# Reading substitutions in a minibinder against a bacterial thioredoxin-like protein

The target, a bacterial thioredoxin-like fold domain-containing protein: MDTPTQRMLKVGKATIGLIGLDIALNNALVNKIPVESISEHLYREIRRQNYIPPGMTETYKAALKREYRKLLGEDVTEDGDLTIRIFGTGCISCNGLRDAVIDAMMKAGIAADIHMIHDPDEIGRHGILATPALMINGKVKMAGIHPTPVQLEAWLLEAAEQ

The starting 64-residue minibinder: SLDGLRQADWRDPVAFYEANRAFFRRNGLETYAMNYMQIAAGNPEMKEELFLDFLEHVERVLAQ

The predicted pose of the binder on its target:
């Protein structure tokens, strides 16, 4: 079965998996589409396969143009080491959180190092007061409850963007 | 069903998506529904507007 490739794009405060965006971007680069016309060009290509709210057309176009500019080298070079730490005693709840994070990574197309932290001294050194806890790139996102899959996906995509 | 979608709670787009995944998959709408869920979850002030717009989109697609 031919699985369409999604590219994650930050649109406003949301991160959206867009079908055909990788192909559209590559074709635009090969054909040297001018930056002043790229937003309309890419929007036309992706709207056929994706749900785009009509009230957000300009927000999508701005995000598409920004992504093209990044590929042209306008973005600052950085290395997205994405490190995920899950703190807890190794119970069923901690494993459930790990599985939810892995599922969110697969949906978002993101690779990350996942570390399970069971050592009470290490948990305390991070200032964690309730378990299970989720930390992404040094920032605690959740403690003592489980995030939703949508929250997880959003946090992963935000972190990968940085 | 379409009537079932119209009666769903627009305040929880993640629950809406999960409850109706099989329907969307059967009708080739899973990507569109995931896009809706993603944009609605990221724009909580627009959830009702986005829900109604998405339903109209689904109706149009299914009427083909």
């Amino acid at each position: 079965m031919d699985t369409p490739t999604q590219r994650m794009l930050k649109v406003g405060k949301a991160t959206i998996g867009l079908i055909g965006l990788d192909i559209a971007l590559n074709n635009a680069l090969v054909n040297k589409i001018p930056v002043e016309s790229i937003s309309e060009h890419l929007y036309r290509e992706i709207r056929r396969q994706n749900y785009i709210p009509p009230g957000m057309t300009e927000t999508y176009k701005a995000a598409l143009k920004r992504e093209y500019r990044k590929l042209l080298g306008e973005d600052v070079t950085e290395d997205g080491d994405l490190t995920i730490r899950i703190f807890g005693t190794g119970c069923i709840s901690c494993n459930g959180l790990r599985d939810a994070v892995i599922d969110a990574m697969m949906k978002a197309g993101i690779a990350a190092d996942i570390h399970m932290i069971h050592d009470p001294d290490e948990i305390g050194r991070h200032g964690i007061l309730a378990t299970p806890a989720l930390m992404i790139n040094g920032k605690v996102k959740m403690a003592g409850i489980h995030p939703t899959p949508v929250q997880l996906e959003a946090w992963l995509l935000e972190a990968a963007e940085q | 069903s379409l009537d079932g979608l119209r009666q769903a709670d627009w305040r929880d787009p993640v629950a809406f998506y999960e409850a109706n995944r099989a329907f969307f998959r059967r009708n080739g709408l899973e990507t569109y529904a995931m896009n809706y869920m993603q944009i609605a979850a990221g724009n909580p002030e627009m959830k009702e507007e986005l829900f109604l717009d998405f339903l109209e989109h689904v109706e149009r697609v299914l009427a083909q």

The site on the target combined a strand carrying I16, G17 and I19 with a nearby loop carrying N50, Y51, P53, P54 and M56, flanked by helical residues R48, Q49 and Y60. The binder faced it with helices 2 and 3.

All structures and binding effects here were computed, not measured. Each variant was made from, and compared with, the best design so far, called the baseline.

## 1. V14A

Binder V14, in helix 1, had no steady contact with the target. As for V14A, predicted binding was essentially unaffected, and the baseline stayed. Alanine made no steady contact either, so side-chain size probably mattered little here, although binder I39 lost touch with target Y60.

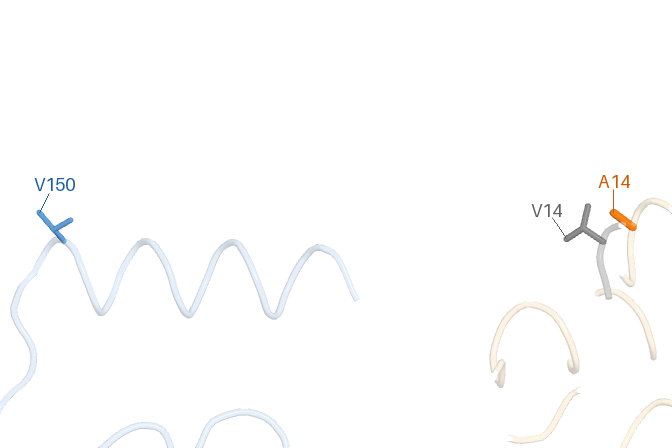
V14A near target V150, with the old side chain gray, the new one orange and target residues blue, as in all close-ups. These views use one predicted model apiece and draw its polar contacts as dashes; a bond that most other predictions lack is treated as absent in the text.

## 2. F54R

Binder F54, in helix 3, lay against target Y51 and hydrogen-bonded to it through its own backbone. With F54R in place, the binder was predicted to bind far worse and could not be placed reliably. Arginine has the same backbone groups, so the likelier problem was trading a hydrophobic ring for a flexible, charged chain.

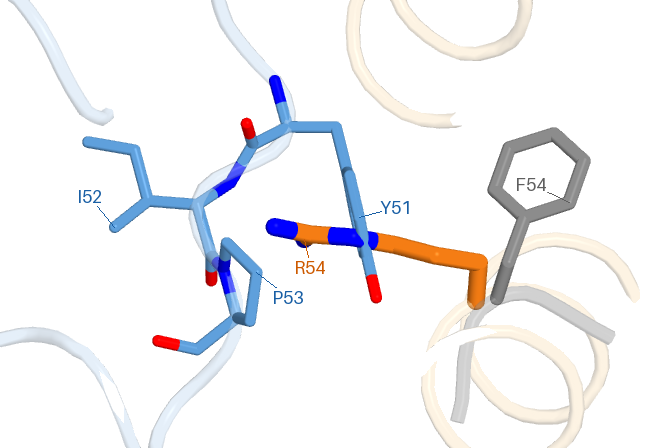
F54R overlaid on the earlier pose, with target Y51, I52 and P53.

## 3. Y36Q

Binder Y36, in helix 2, also rested on target Y51. Changing it to glutamine brought a large predicted decline, with no trustworthy pose. Glutamine can hydrogen-bond but offers little nonpolar surface, which suggested that packing was the tyrosine's main job.

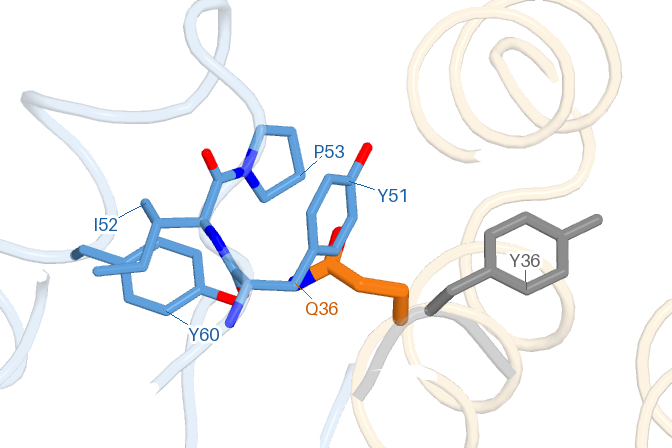
Y36Q overlaid on the earlier pose, with target Y51, I52, P53 and Y60.

## 4. Q38E

Binder Q38, in helix 2, leaned on target I16 and hydrogen-bonded to the backbone of G17. For Q38E, predicted binding held about level, and the baseline was kept. Glutamate reproduced both contacts, probably because it has the same reach and can still accept a hydrogen bond. Elsewhere, binder D53 lost its hydrogen bond to target Y51.

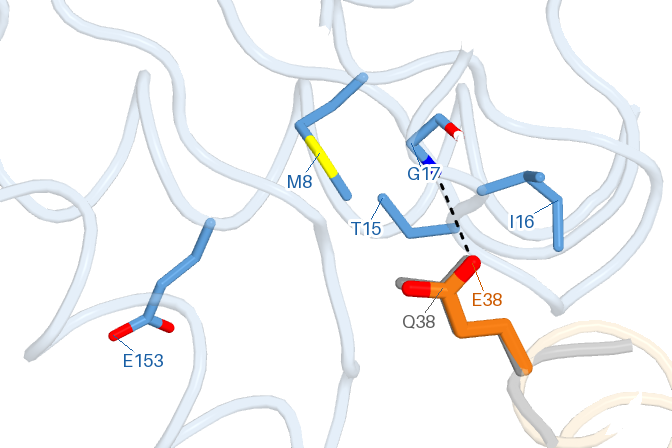
Q38E with target M8, T15, I16, G17 and E153.

## 5. E18D/Y36W/G42M/L50M

Binder Y36 touched target Y51 and binder L50 touched target P53, while G42 only grazed the target's K13 and A14. E18 had no steady partner. With these substitutions, the binder was expected to bind far worse, and its position became uncertain. The bulk of tryptophan or the methionine replacing glycine may have crowded the interface, but neither was tested alone.

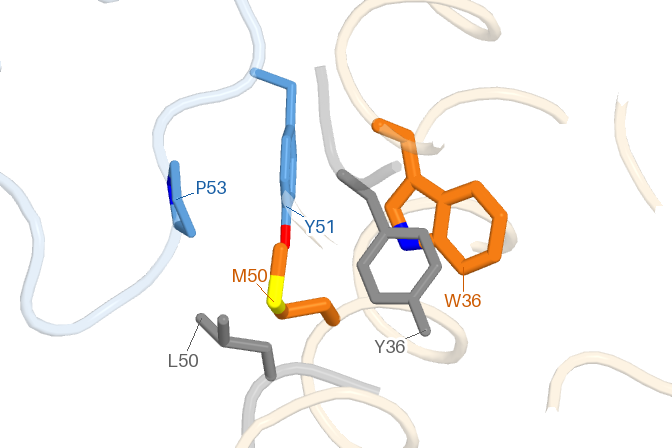
L50M and Y36W with target Y51 and P53.

## 6. Y36R

This variant again replaced the binder tyrosine that sat against target Y51. The predicted result was a steep decline, without a dependable pose. Arginine can stack on aromatic rings, yet it did not stand in for tyrosine here. Together with the glutamine and tryptophan variants, this pointed to a preference for a tyrosine-sized ring, though the tryptophan evidence was confounded.

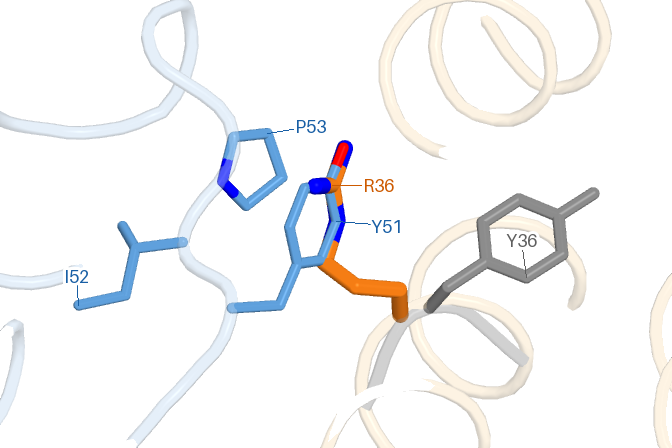
Y36R overlaid on the earlier pose, with target Y51, I52 and P53.

## 7. T31V/N35D/M37I/F54M

Binder T31 touched target I19, N35 hydrogen-bonded to the target backbone at G17 and Y51, and F54 contacted target Y51. M37 made no steady contact. For this combination, predicted binding suffered badly, and no convincing complex emerged. Aspartate lacks asparagine's hydrogen-bond donor and methionine lacks phenylalanine's ring, so either could have contributed.

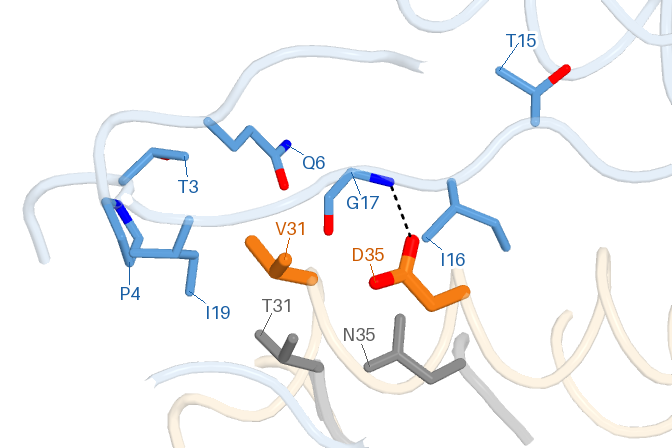
N35D and T31V with target residues including I16, G17 and I19.

## 8. V14L/N35K/Q38N/A41F

Binder N35 and Q38 both hydrogen-bonded to the backbone of target G17, while V14 and A41 had no steady partners. With this set in place, modelled binding was far worse and the pose unresolved. Lysine cannot accept a hydrogen bond, and asparagine is shorter than glutamine. Both might have disturbed the pairing with the strand, but the variant could not separate the causes.

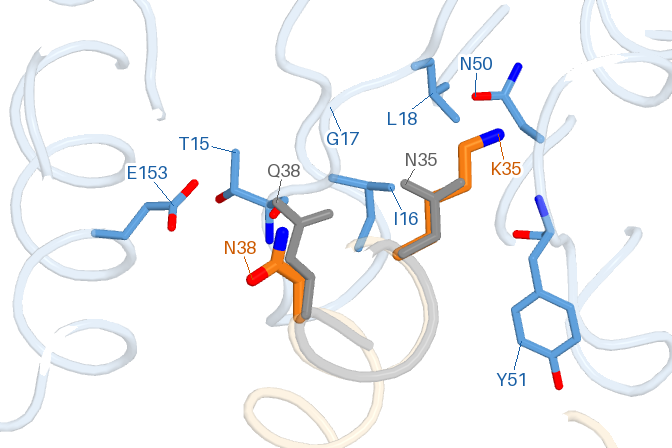
N35K and Q38N overlaid on the earlier pose, with target residues including G17, N50 and Y51.

## 9. N35Q

Binder N35 bridged the backbones of target G17 and Y51 and also lay against Y51. Lengthening it to glutamine gave a large predicted improvement, and this became the baseline.

Q35 kept those contacts, added a hydrogen bond to target N50 and packed against I16 and N50. The extra methylene probably let the same donor-and-acceptor amide fit more closely between strand and loop.

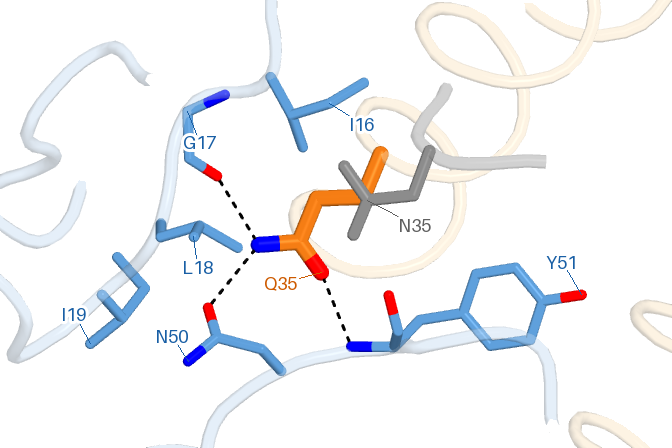
N35Q with target I16, G17, L18, I19, N50 and Y51.

## 10. R6D/V14E/K47A/L52E

Binder V14 now brushed target M106, while R6, K47 and L52 had no steady target contacts. Predicted binding suffered with these substitutions, so they were dropped. None of the new residues engaged the target, but binder Q35 lost its packing on target I16, as did binder M37 on target M106. The added negative charge or a shift in the binder's helices could have acted indirectly.

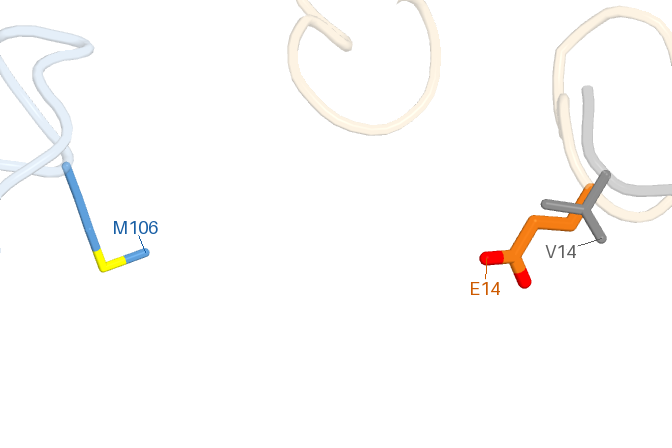
V14E with target M106.

## 11. Y32R

Binder Y32, in helix 2, lay across target Q49, N50 and Y51. With Y32R in place, the binder was predicted to bind better, making this the new baseline.

R32 still touched target Y51 and now hydrogen-bonded to the backbone of R48 and N50. Backbone carbonyls are often exposed where a helix ends, as the target's does here, and they likely suited arginine's long reach and positively charged donor group.

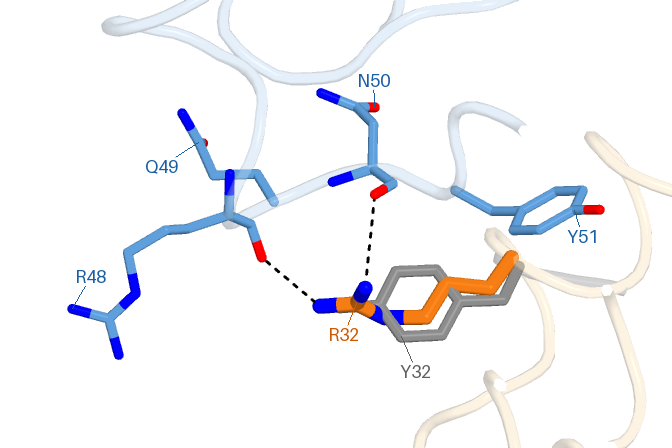
Y32R with target R48, Q49, N50 and Y51.

## 12. T31S/R32N/Q35R/I39L

Binder T31 touched target I19, R32 bonded to the target backbone at R48 and N50, and Q35 linked the target's strand and loop. I39 nestled against target I16, M56 and Y60. Changing them together produced a large predicted decline and no credible pose. Undoing both earlier gains was a plausible cause, though the serine and leucine could also have contributed.

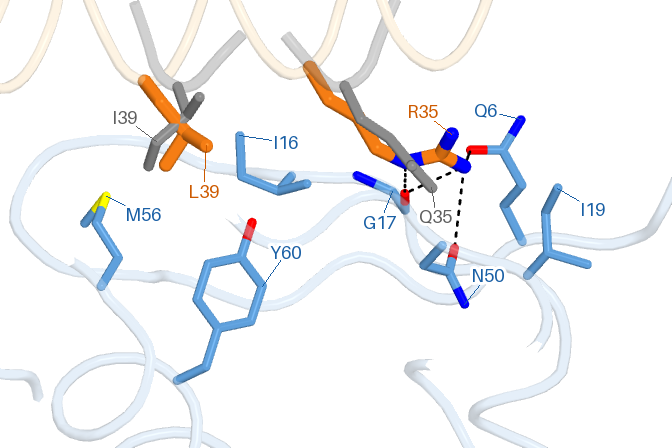
I39L and Q35R with target residues including I16, G17, N50, M56 and Y60.

## 13. L29I/M46L/K47I/H57Y

Binder H57, in helix 3, touched target Y51, and the binder's loop residue M46 touched target M56. L29 and K47 had no steady partners. For this group, predicted binding improved, and all its substitutions entered the baseline.

Only Y57 among them contacted the target steadily, still at Y51. Binder R32 moved a backbone hydrogen bond from target N50 to Q49 and packed on both. Binder M37's contact with target M106 and binder D53's hydrogen bond to target Y51 were lost. A larger ring at 57 may have helped, but no single substitution could be credited.

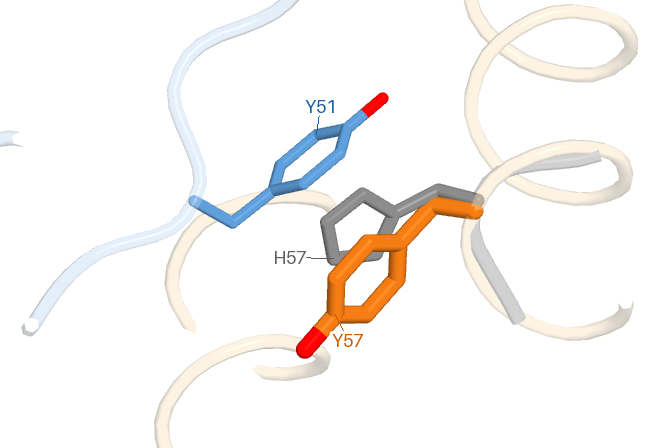
H57Y beside target Y51, with the old binder overlaid on the new pose.

## 14. N43H

Binder N43, in a loop, made only glancing contact with target M56. With N43H, the binder was expected to bind about the same, and the baseline stood. Histidine packed against target G12 and M56, but this extra contact at the rim apparently added little.

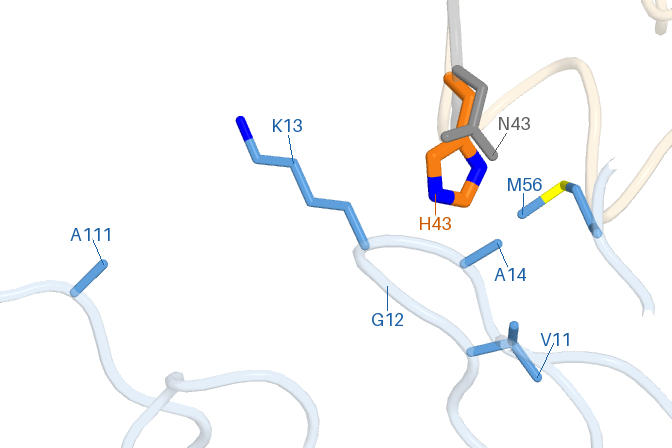
N43H with target residues including V11, G12 and M56.

## 15. L50Y

Binder L50, in helix 3, sat against target P53 and M56. Replacing it with tyrosine caused a large predicted decline, so leucine stayed.

Y50 kept both partners. However, binder I39 lost target V11 and Y60 while gaining Y51, and binder M37 regained target M106. The larger ring probably displaced the neighboring hydrophobic packing, an effect its own contacts would not have revealed.

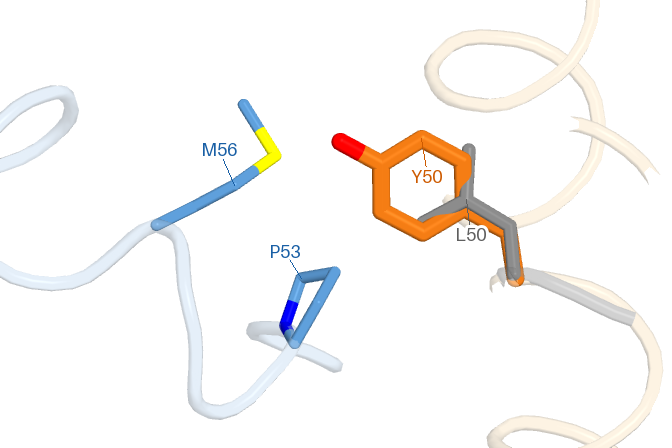
L50Y beside target P53 and M56, with the old binder overlaid on the new pose.

## 16. Q35W/Q38N/N43F/E49A

Binder Q35 hydrogen-bonded to target G17, N50 and Y51, and binder Q38 to target G17. N43 skimmed target M56, and E49 had no steady contact. With this combination, predicted binding suffered severely and no reliable pose was found. Tryptophan was probably a poor replacement for the slim bridging amide at 35, although its effect was not isolated.

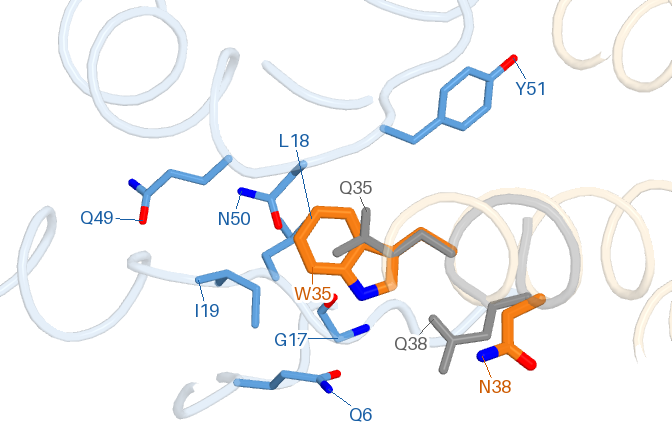
Q35W and Q38N overlaid on the earlier pose, with target residues including G17, Q49, N50 and Y51.

## The final design

The best design overall was variant 13, carrying L29I/Y32R/N35Q/M46L/K47I/H57Y. It had a confidently modelled interface and was predicted to bind far better than the start.

Its sequence: SLDGLRQADWRDPVAFYEANRAFFRRNGIETRAMQYMQIAAGNPELIEELFLDFLEYVERVLAQ

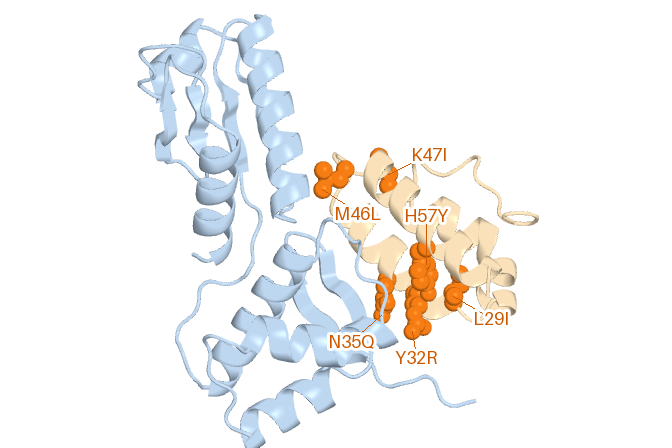
The final complex, with the target pale blue, the binder pale orange and side chains that differ from the start as orange spheres.

## What this target wants from a binder

The predictions favored polar side chains long enough to reach the target's backbone. Binder Q35 bridged target G17, N50 and Y51, and binder R32 reached target R48 and Q49. At binder position 38, glutamine and glutamate served about equally against target G17.

Around target Y51, they favored aromatic rings: binder Y36 and F54, joined by Y57, whose separate benefit was untested. Aliphatic binder residues I39 and L50 covered the target's hydrophobic patch of V11, I16, P53, M56 and Y60, while binder T31 met target I19.

The predictions argued against glutamine or arginine at binder position 36, arginine at 54 and tyrosine at 50. Charged or bulky residues at 35 and asparagine at 38 also looked risky, though they appeared only in combinations.